The starting design was a 65-residue minibinder that laid two helices against a bacterial NADPH-dependent FMN reductase-like domain-containing protein. All structures and binding effects described here are model predictions, and experiments might show otherwise.

Target sequence: MKMLVLLGSPRKGGNSETLARKVGEAVEKEGWTVDYIRLNDLQLRSCQGCGGCEKTGVCVVKDDMTGVYEAVDAADRILLVSPVHFYGLSGQAKSCGDRFQAHWSRKYLLNIRFRQGEGRKGYLLSTSATTGPKIFDCSILTTRYIFDAMDIEYGGEFLVKGVDSRKAVLGLPDEMDRAEQFGRAIAAGRV

Starting design: GYFDQLSELEQMQIEYAGVLQLLQAEKRAYEAQGGKNLYMKRMIEAYEEYLAEFQKDIDEAKAAQ

Here is the predicted structure of the unmutated complex.
């Protein structure tokens, strides 16, 4: 079993990444391969709206997104990781997500159902500095549409509010324990 | 935090404004691409549906004051 972690934080070692690595460690302990891609390290263009993927299901733009497409297609589980920025996904996570226009075209314009029946799932891991009751709603909505384009079932989310300083979650042992249990649940097929 | 100092209605209105800005940015990108990207159009429609439901929540909160 292979899990892909897409790290959408613009900062190394922030709260969302710290939690994501705890999840990934728990999944690795169950004998899975876990691969991490830090989106901020990549050269990614925004989707150009050119329509070049409509007849092939493959983006014509040549950049680091090629490796991301390959990793997404190879994964059995995908964790999208993003802090809340302006009530949504980070800019890098959103820009990456928009490039799945190619997978959307493969699914909806070419009617190609990729790895259907294998039970592939995707999840959102997100943090917010604020505690508003709806702070994650748009991140969840957007993430569900990204996974739908990938032809992946949305398996749920892991969310932490009220963490502002870098690595504040390390001082929150209950949240770190919850992250470990989330990873165990993914590996066990409970989520 | 900042939201702890605001009424529930004030928090809802701030969140609504934030989501509206996301919708407006997506619409600008969609129009800049020629208004033909069906994947973006679906996402815009999802944000519009979300905001319509959120407006109902805001209207109910106002009526309860």
């Amino acid at each position: 079993m292979k899990m892909l972690v897409l790290l959408g934080s613009p900062r190394k070692g922030g709260n969302s990444e710290t939690l994501a690595r705890k999840v990934g460690e728990a999944v690795e302990k169950e004998g899975w391969t876990v691969d991490y891609i830090r989106l901020n390290d990549l050269q990614l263009r925004s989707c150009q709206g050119c329509g070049g993927c409509e007849k092939t299901g493959v983006c014509v733009v040549k950049d680091d997104m090629t490796g991301v497409y390959e990793a997404v297609d190879a994964a059995d589980r995908i964790l999208l990781v993003s802090p809340v920025h302006f009530y949504g996904l980070s800019g890098q996570a959103k820009s990456c997500g928009d490039r799945f226009q190619a997978h959307w075209s493969r699914k909806y314009l070419l009617n190609i159902r990729f790895r259907q029946g294998e039970g592939r799932k995707g999840y959102l891991l997100s943090t917010s500095a604020t505690t508003g009751p709806k702070i994650f709603d748009c991140s969840i909505l957007t993430t569900r549409y990204i996974f739908d384009a990938m032809d992946i079932e949305y398996g749920g989310e892991f969310l932490v509010k009220g963490v502002d300083s870098r690595k504040a979650v390390l001082g929150l042992p209950d949240e770190m324990d919850r992250a470990e249990q989330f990873g165990r649940a993914i590996a066990a097929g409970r989520v | 935090g900042y939201f702890d100092q605001l009424s529930e209605l004030e928090q809802m209105q701030i969140e609504y404004a934030g989501v509206l800005q996301l919708l407006q940015a997506e619409k600008r990108a969609y129009e800049a691409q020629g208004g033909k990207n069906l994947y973006m159009k679906r996402m815009i429609e999802a944000y519009e549906e979300y905001l319509a439901e959120f407006q109902k929540d805001i209207d109910e909160a106002k009526a309860a004051q």

The binder's first helix ran past target residues Y87, K94 and C138 and reached the loop from C47 to G49. Its second helix lay along the target's helical surface, from W104 and Y145 at one end to K134 at the other. This design was the first template, the best design so far against which a variant was judged.

The first variant was Y39F/D57E. On the binder's second helix, Y39 had hydrogen-bonded to the backbone of target G97 and touched D98, Q101, W104 and A149, while D57 formed a salt bridge with target K134. The variant was predicted to bind better and became the template. F39 gave up the G97 bond but added target F100, Y145 and I146 to its neighbours, and its backbone hydrogen-bonded to Q101. E57 kept the salt bridge. Losing the hydroxyl may have let the ring settle among nonpolar side chains, although the longer acid could also have contributed.

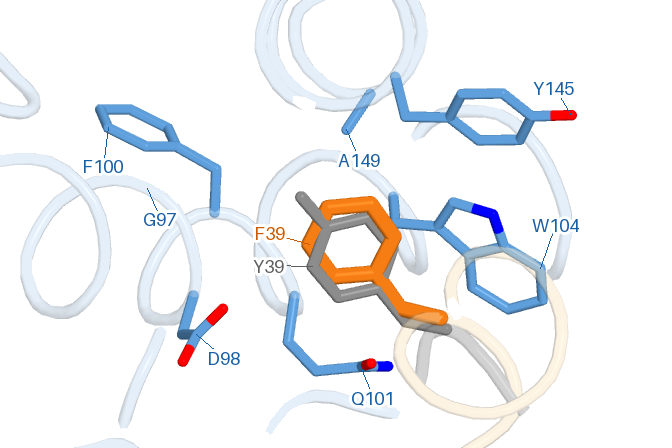
Y39F near target G97, F100, Q101, W104 and Y145, with the old side chain gray, the new one orange and target residues blue. These views use one predicted model apiece and draw its polar contacts as dashes; only those that persist from model to model count as bonds in the text.

F39H/E57I changed the same two positions, the ring beside target W104 and the acid paired with K134. Predicted affinity decreased sharply, and no reliable bound arrangement emerged. Histidine probably suited the largely nonpolar pocket less well, and isoleucine could not form a salt bridge. Either loss might have been responsible.

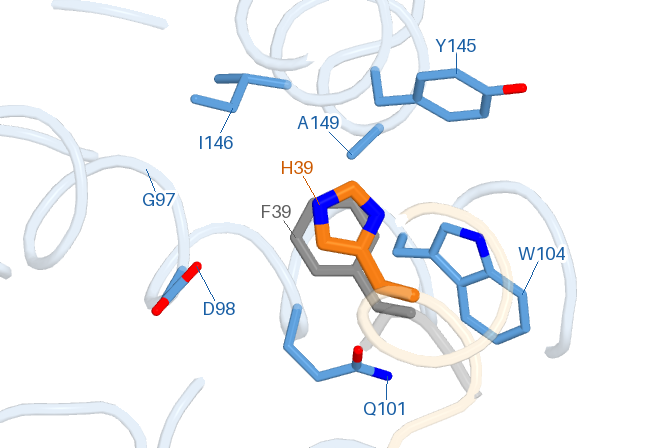
F39H among target Q101, W104, Y145, I146 and A149.

G18A/Q33R altered the first helix, where G18 grazed target Y87 and Q33 lay against the target loop, hydrogen-bonding to the backbones of C47 and G49. Predicted binding was essentially unchanged, and the template stayed. A18 rested on Y87, and R33 formed a salt bridge with target D98 while keeping the C47 bond. However, the G49 bond disappeared, as did the side-chain packing of binder E15 against target K134, so gains and losses may have cancelled.

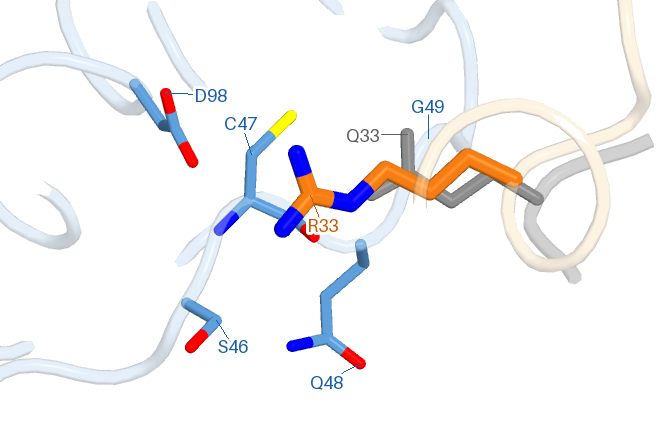
Q33R beside target C47, Q48, G49 and D98.

In the middle of the second helix, A46 touched target L141 and Y145, and Y50 lay against D137 and C138 with a hydrogen bond to D137. The pair A46I/Y50S was predicted to bind far worse, and the complex could not be modelled with confidence. A branched isoleucine may have crowded a space that fitted alanine, while serine was probably too short to replace the tyrosine's contacts.

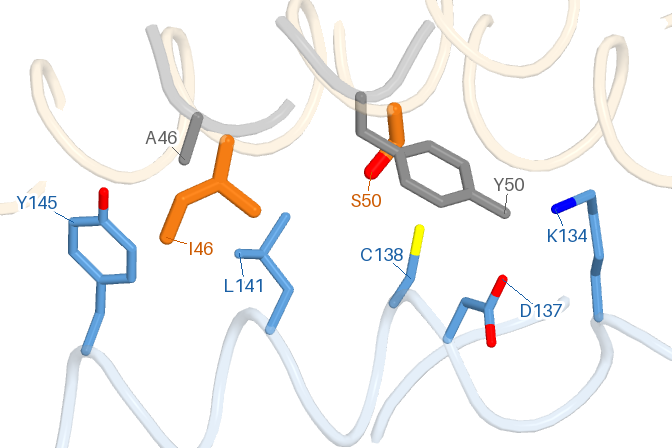
A46I/Y50S laid onto the template's pose, near target D137, C138, L141 and Y145.

N37K/Y47R replaced a binder loop residue that brushed target C47, G49 and Q101, and a second-helix tyrosine that touched target L141 and hydrogen-bonded to T142. The modelled interface deteriorated greatly. K37 made closer contact with the target loop and R47 kept the T142 bond, but R47 no longer lay against L141, and binder M43 lost contact with T142. Trading a ring for a flexible, charged chain beside a leucine was a plausible cost, though the added lysine could not be excluded as a cause.

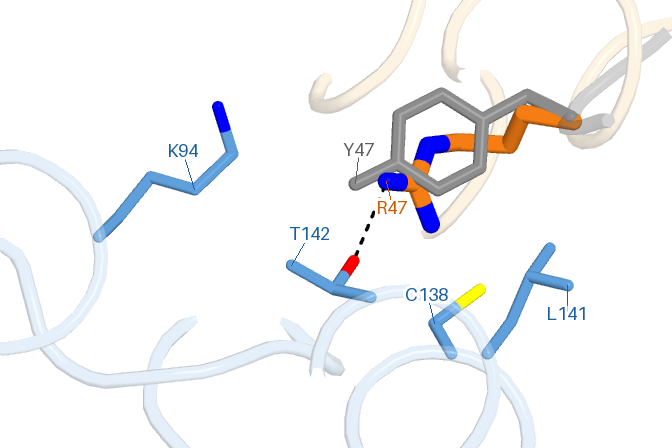
Y47R with target K94, C138, L141 and T142.

A29K/Y47H changed that tyrosine again, along with a first-helix alanine that had no consistent target contact. Predicted affinity increased, and this variant became the template. H47 held the T142 bond and touched both L141 and C138, suggesting that a compact polar ring fitted the site. K29 lay near target K94, a pairing of like charges that offered no obvious benefit. The contacts did not establish which substitution brought the gain.

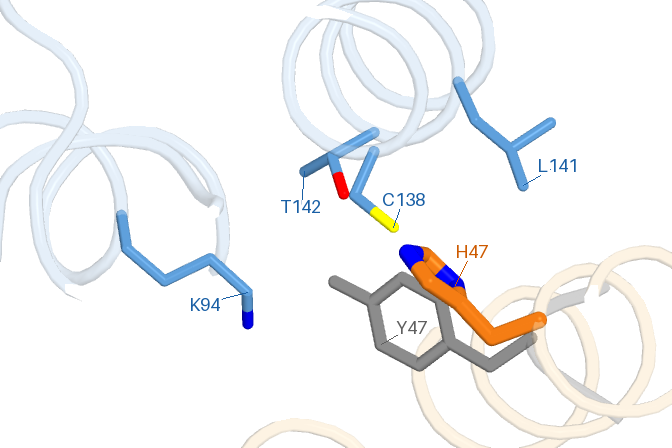
Y47H with target K94, C138, L141 and T142.

The next variant was I14S/E57I. Binder I14 had only skimmed target Y87, whereas E57 was paired with target K134. Predicted binding was much weaker, with no dependable placement of the binder. E57I had now appeared in two such variants, which pointed toward the lost salt bridge, although serine might also have destabilised the first helix.

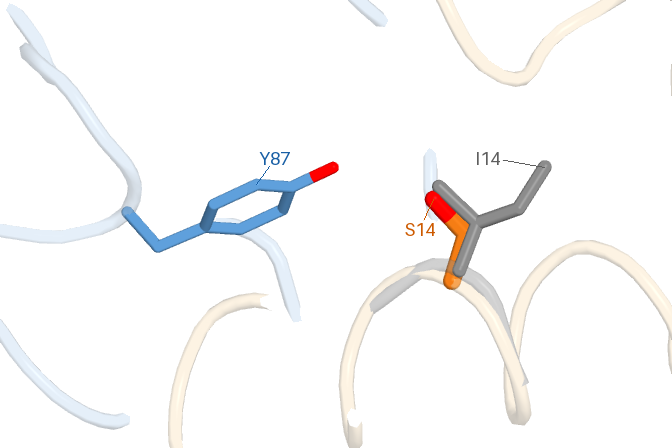
I14S laid onto the template's pose, beside target Y87.

Q5E/R42K involved a binder loop glutamine with no steady target contact and a second-helix arginine that by now only grazed target Y145. The design was predicted to bind about as well as the template and was not kept. E5 likewise found no steady partner, while K42 settled against Y145. Keeping a long, positive side chain at this marginal position apparently changed little.

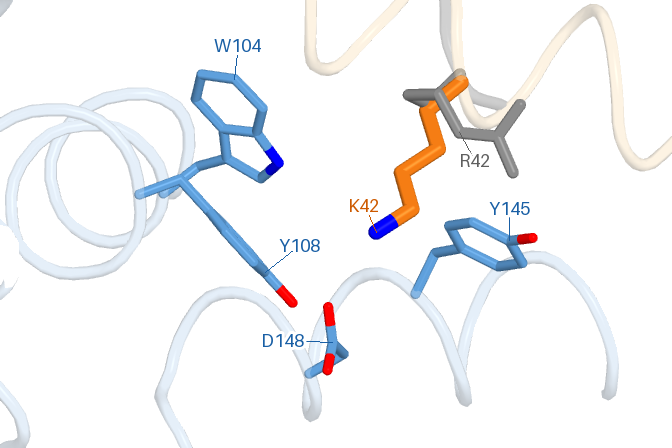
R42K near target W104, Y108, Y145 and D148.

M40A/R42K combined the same lysine with the shortening of binder M40, which lightly touched target Q101. Predicted affinity held level, so the template remained. K42 again leaned on Y145, and A40 still brushed Q101. The methionine side chain seemed to add little to the interface.

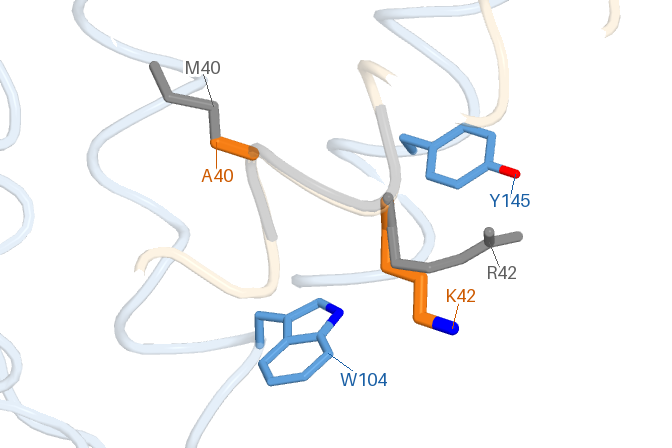
M40A/R42K near target W104 and Y145.

L22I/H47Y altered a first-helix leucine in faint contact with target F86, Y87, G88 and C138, and restored tyrosine in place of the histidine bonded to target T142. The modelled interface neither improved nor deteriorated appreciably, and neither substitution was retained. I22 sat against Y87 and C138, and Y47 reproduced the histidine's contacts, while binder F39 lost touch with target I146. Either ring appeared workable at position 47, a reason for caution in crediting the earlier gain to histidine alone.

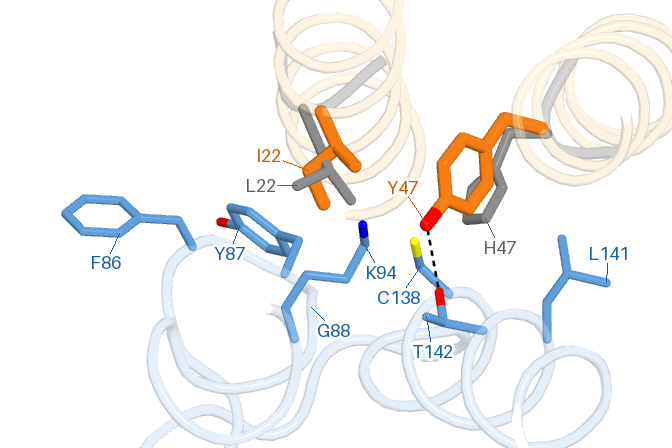
L22I/H47Y with target F86, Y87, C138, L141 and T142.

L22I/N37Y paired that isoleucine with a change to the binder loop asparagine that skirted target C47, G49 and Q101. The combination was predicted to diminish binding severely and gave no trustworthy model of the complex. Because L22I had just been tolerated in another pairing, N37Y was the likelier cause. Both lysine and tyrosine at position 37 had now accompanied large losses, perhaps because the turn between the helices needed a small residue or asparagine's backbone geometry.

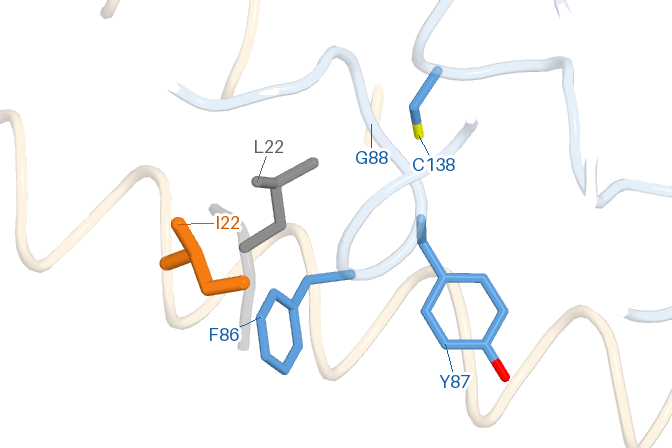
L22I laid onto the template's pose, near target F86, Y87, G88 and C138.

E26W/E57P replaced two binder acids: E26, which formed a salt bridge with target K94 while lying near the like-charged D98, and E57, the partner of target K134. Predicted affinity fell steeply, and the binder's position became uncertain. Neither salt bridge could survive, tryptophan added bulk at a charged site, and proline could disrupt the second helix. These possible costs could not be separated.

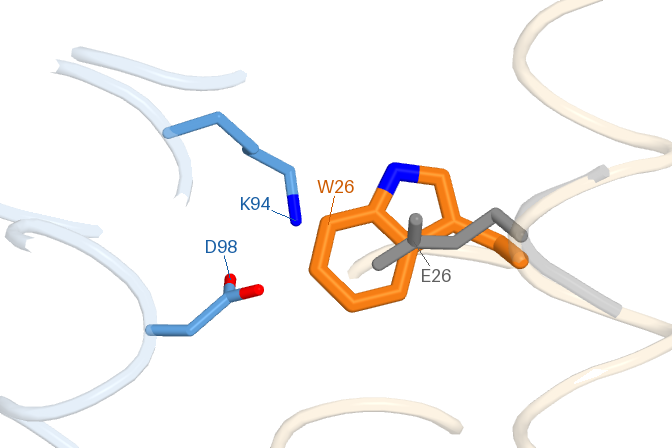
E26W laid onto the template's pose, beside target K94 and D98.

In M40R/Y50K, positive side chains replaced the methionine that grazed target Q101 and the tyrosine that contacted target D137 and C138. Predicted binding was far weaker, and no convincing complex formed in the model. Lysine might in principle have paired with D137, but like the earlier serine it lacked the ring, which may have been what position 50 needed. A penalty from R40 also remained possible.

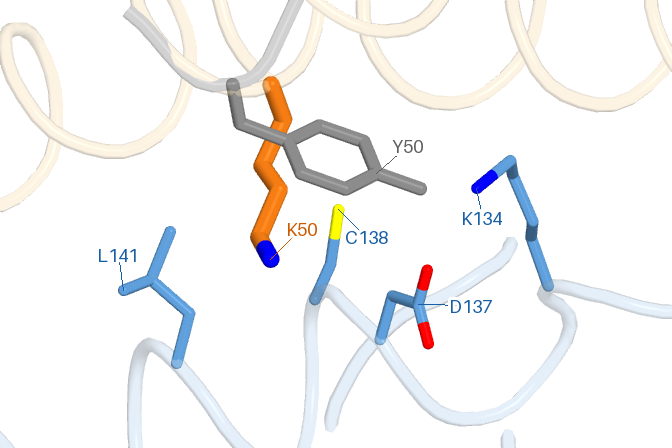
Y50K laid onto the template's pose, near target K134, D137, C138 and L141.

I14Y/V19I enlarged two first-helix residues, I14 at the edge of target Y87 and V19 against target C138. This variant was predicted to bind much worse, with no well-defined docking arrangement. Crowding near Y87 or C138 was conceivable. Since the smaller serine at position 14 had also accompanied a large loss, isoleucine's particular shape may have mattered there, but its slight target contact explained little.

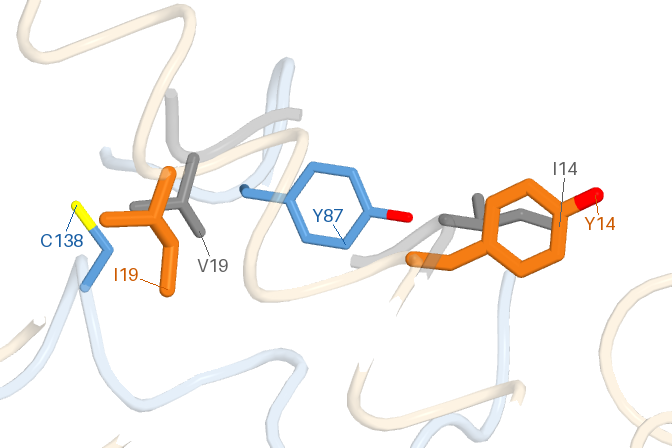
I14Y/V19I beside target Y87 and C138.

F3Y/E15Q modified the binder loop phenylalanine resting on target T130 and a first-helix glutamate that touched target Y87, G132, P133 and K134 and hydrogen-bonded to the K134 backbone. Predicted binding stayed about the same, and the template was kept. Y3 had no persistent target contact, and Q15 retained Y87, K134 and the backbone bond. The charge at position 15 and the T130 contact therefore seemed dispensable.

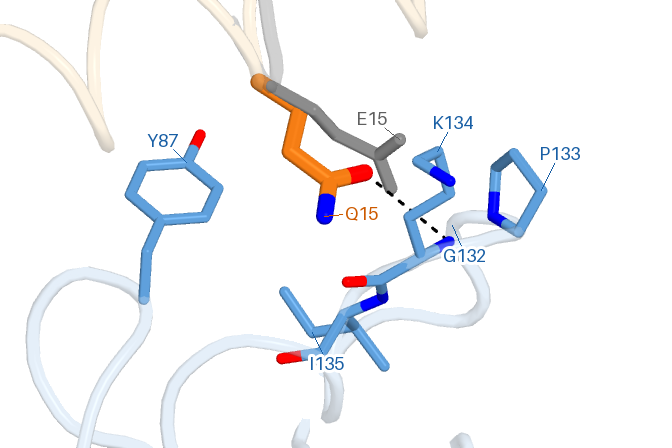
E15Q near target Y87, G132, P133, K134 and I135.

A46R/F54V changed the second-helix alanine facing target L141 and Y145 and the phenylalanine lying against target K134. Predicted affinity decreased greatly, and the binder could not be placed reliably. Arginine, like isoleucine before it, may have been too large for position 46, while valine would have covered less of the lysine's hydrocarbon chain than the ring did.

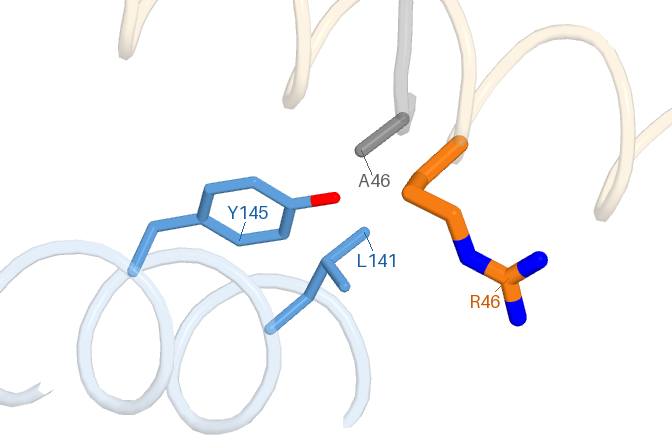
A46R laid onto the template's pose, beside target L141 and Y145.

The best design overall was thus the template carrying A29K/Y39F/Y47H/D57E. It was predicted to bind far better than the starting design, and its interface was modelled with confidence.

Final design: GYFDQLSELEQMQIEYAGVLQLLQAEKRKYEAQGGKNLFMKRMIEAHEEYLAEFQKEIDEAKAAQ

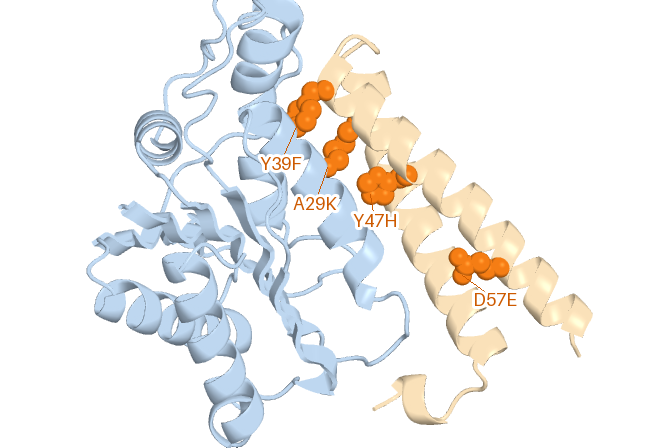
The whole final complex, with the target pale blue, the binder pale orange and side chains that differ from the start as orange spheres.

The predictions favored a binder whose second helix covered the target's nonpolar surface and held polar contacts along it. That meant phenylalanine at binder position 39 among target F100, W104, Y145 and I146, methionine at 43 against T142 and Y145, and a small residue at 46 facing L141. It also meant histidine or tyrosine at 47 bonding to target T142, tyrosine at 50 bonding to D137, and phenylalanine at 54 with glutamate at 57 beside K134. On the first helix, the favored designs kept valine at 19 against target C138, an acid at 26 for K94, and glutamate or glutamine at 15 for the K134 backbone.

Conservative changes at binder positions 3, 22 and 42, or alanine at 40, made little predicted difference. The predictions argued against removing the acid at 57, enlarging residues 37 or 46, replacing I14, putting histidine at 39, or giving up the rings at 47, 50 and 54. Because substitutions always came in pairs, each of these preferences remained an inference from combined effects.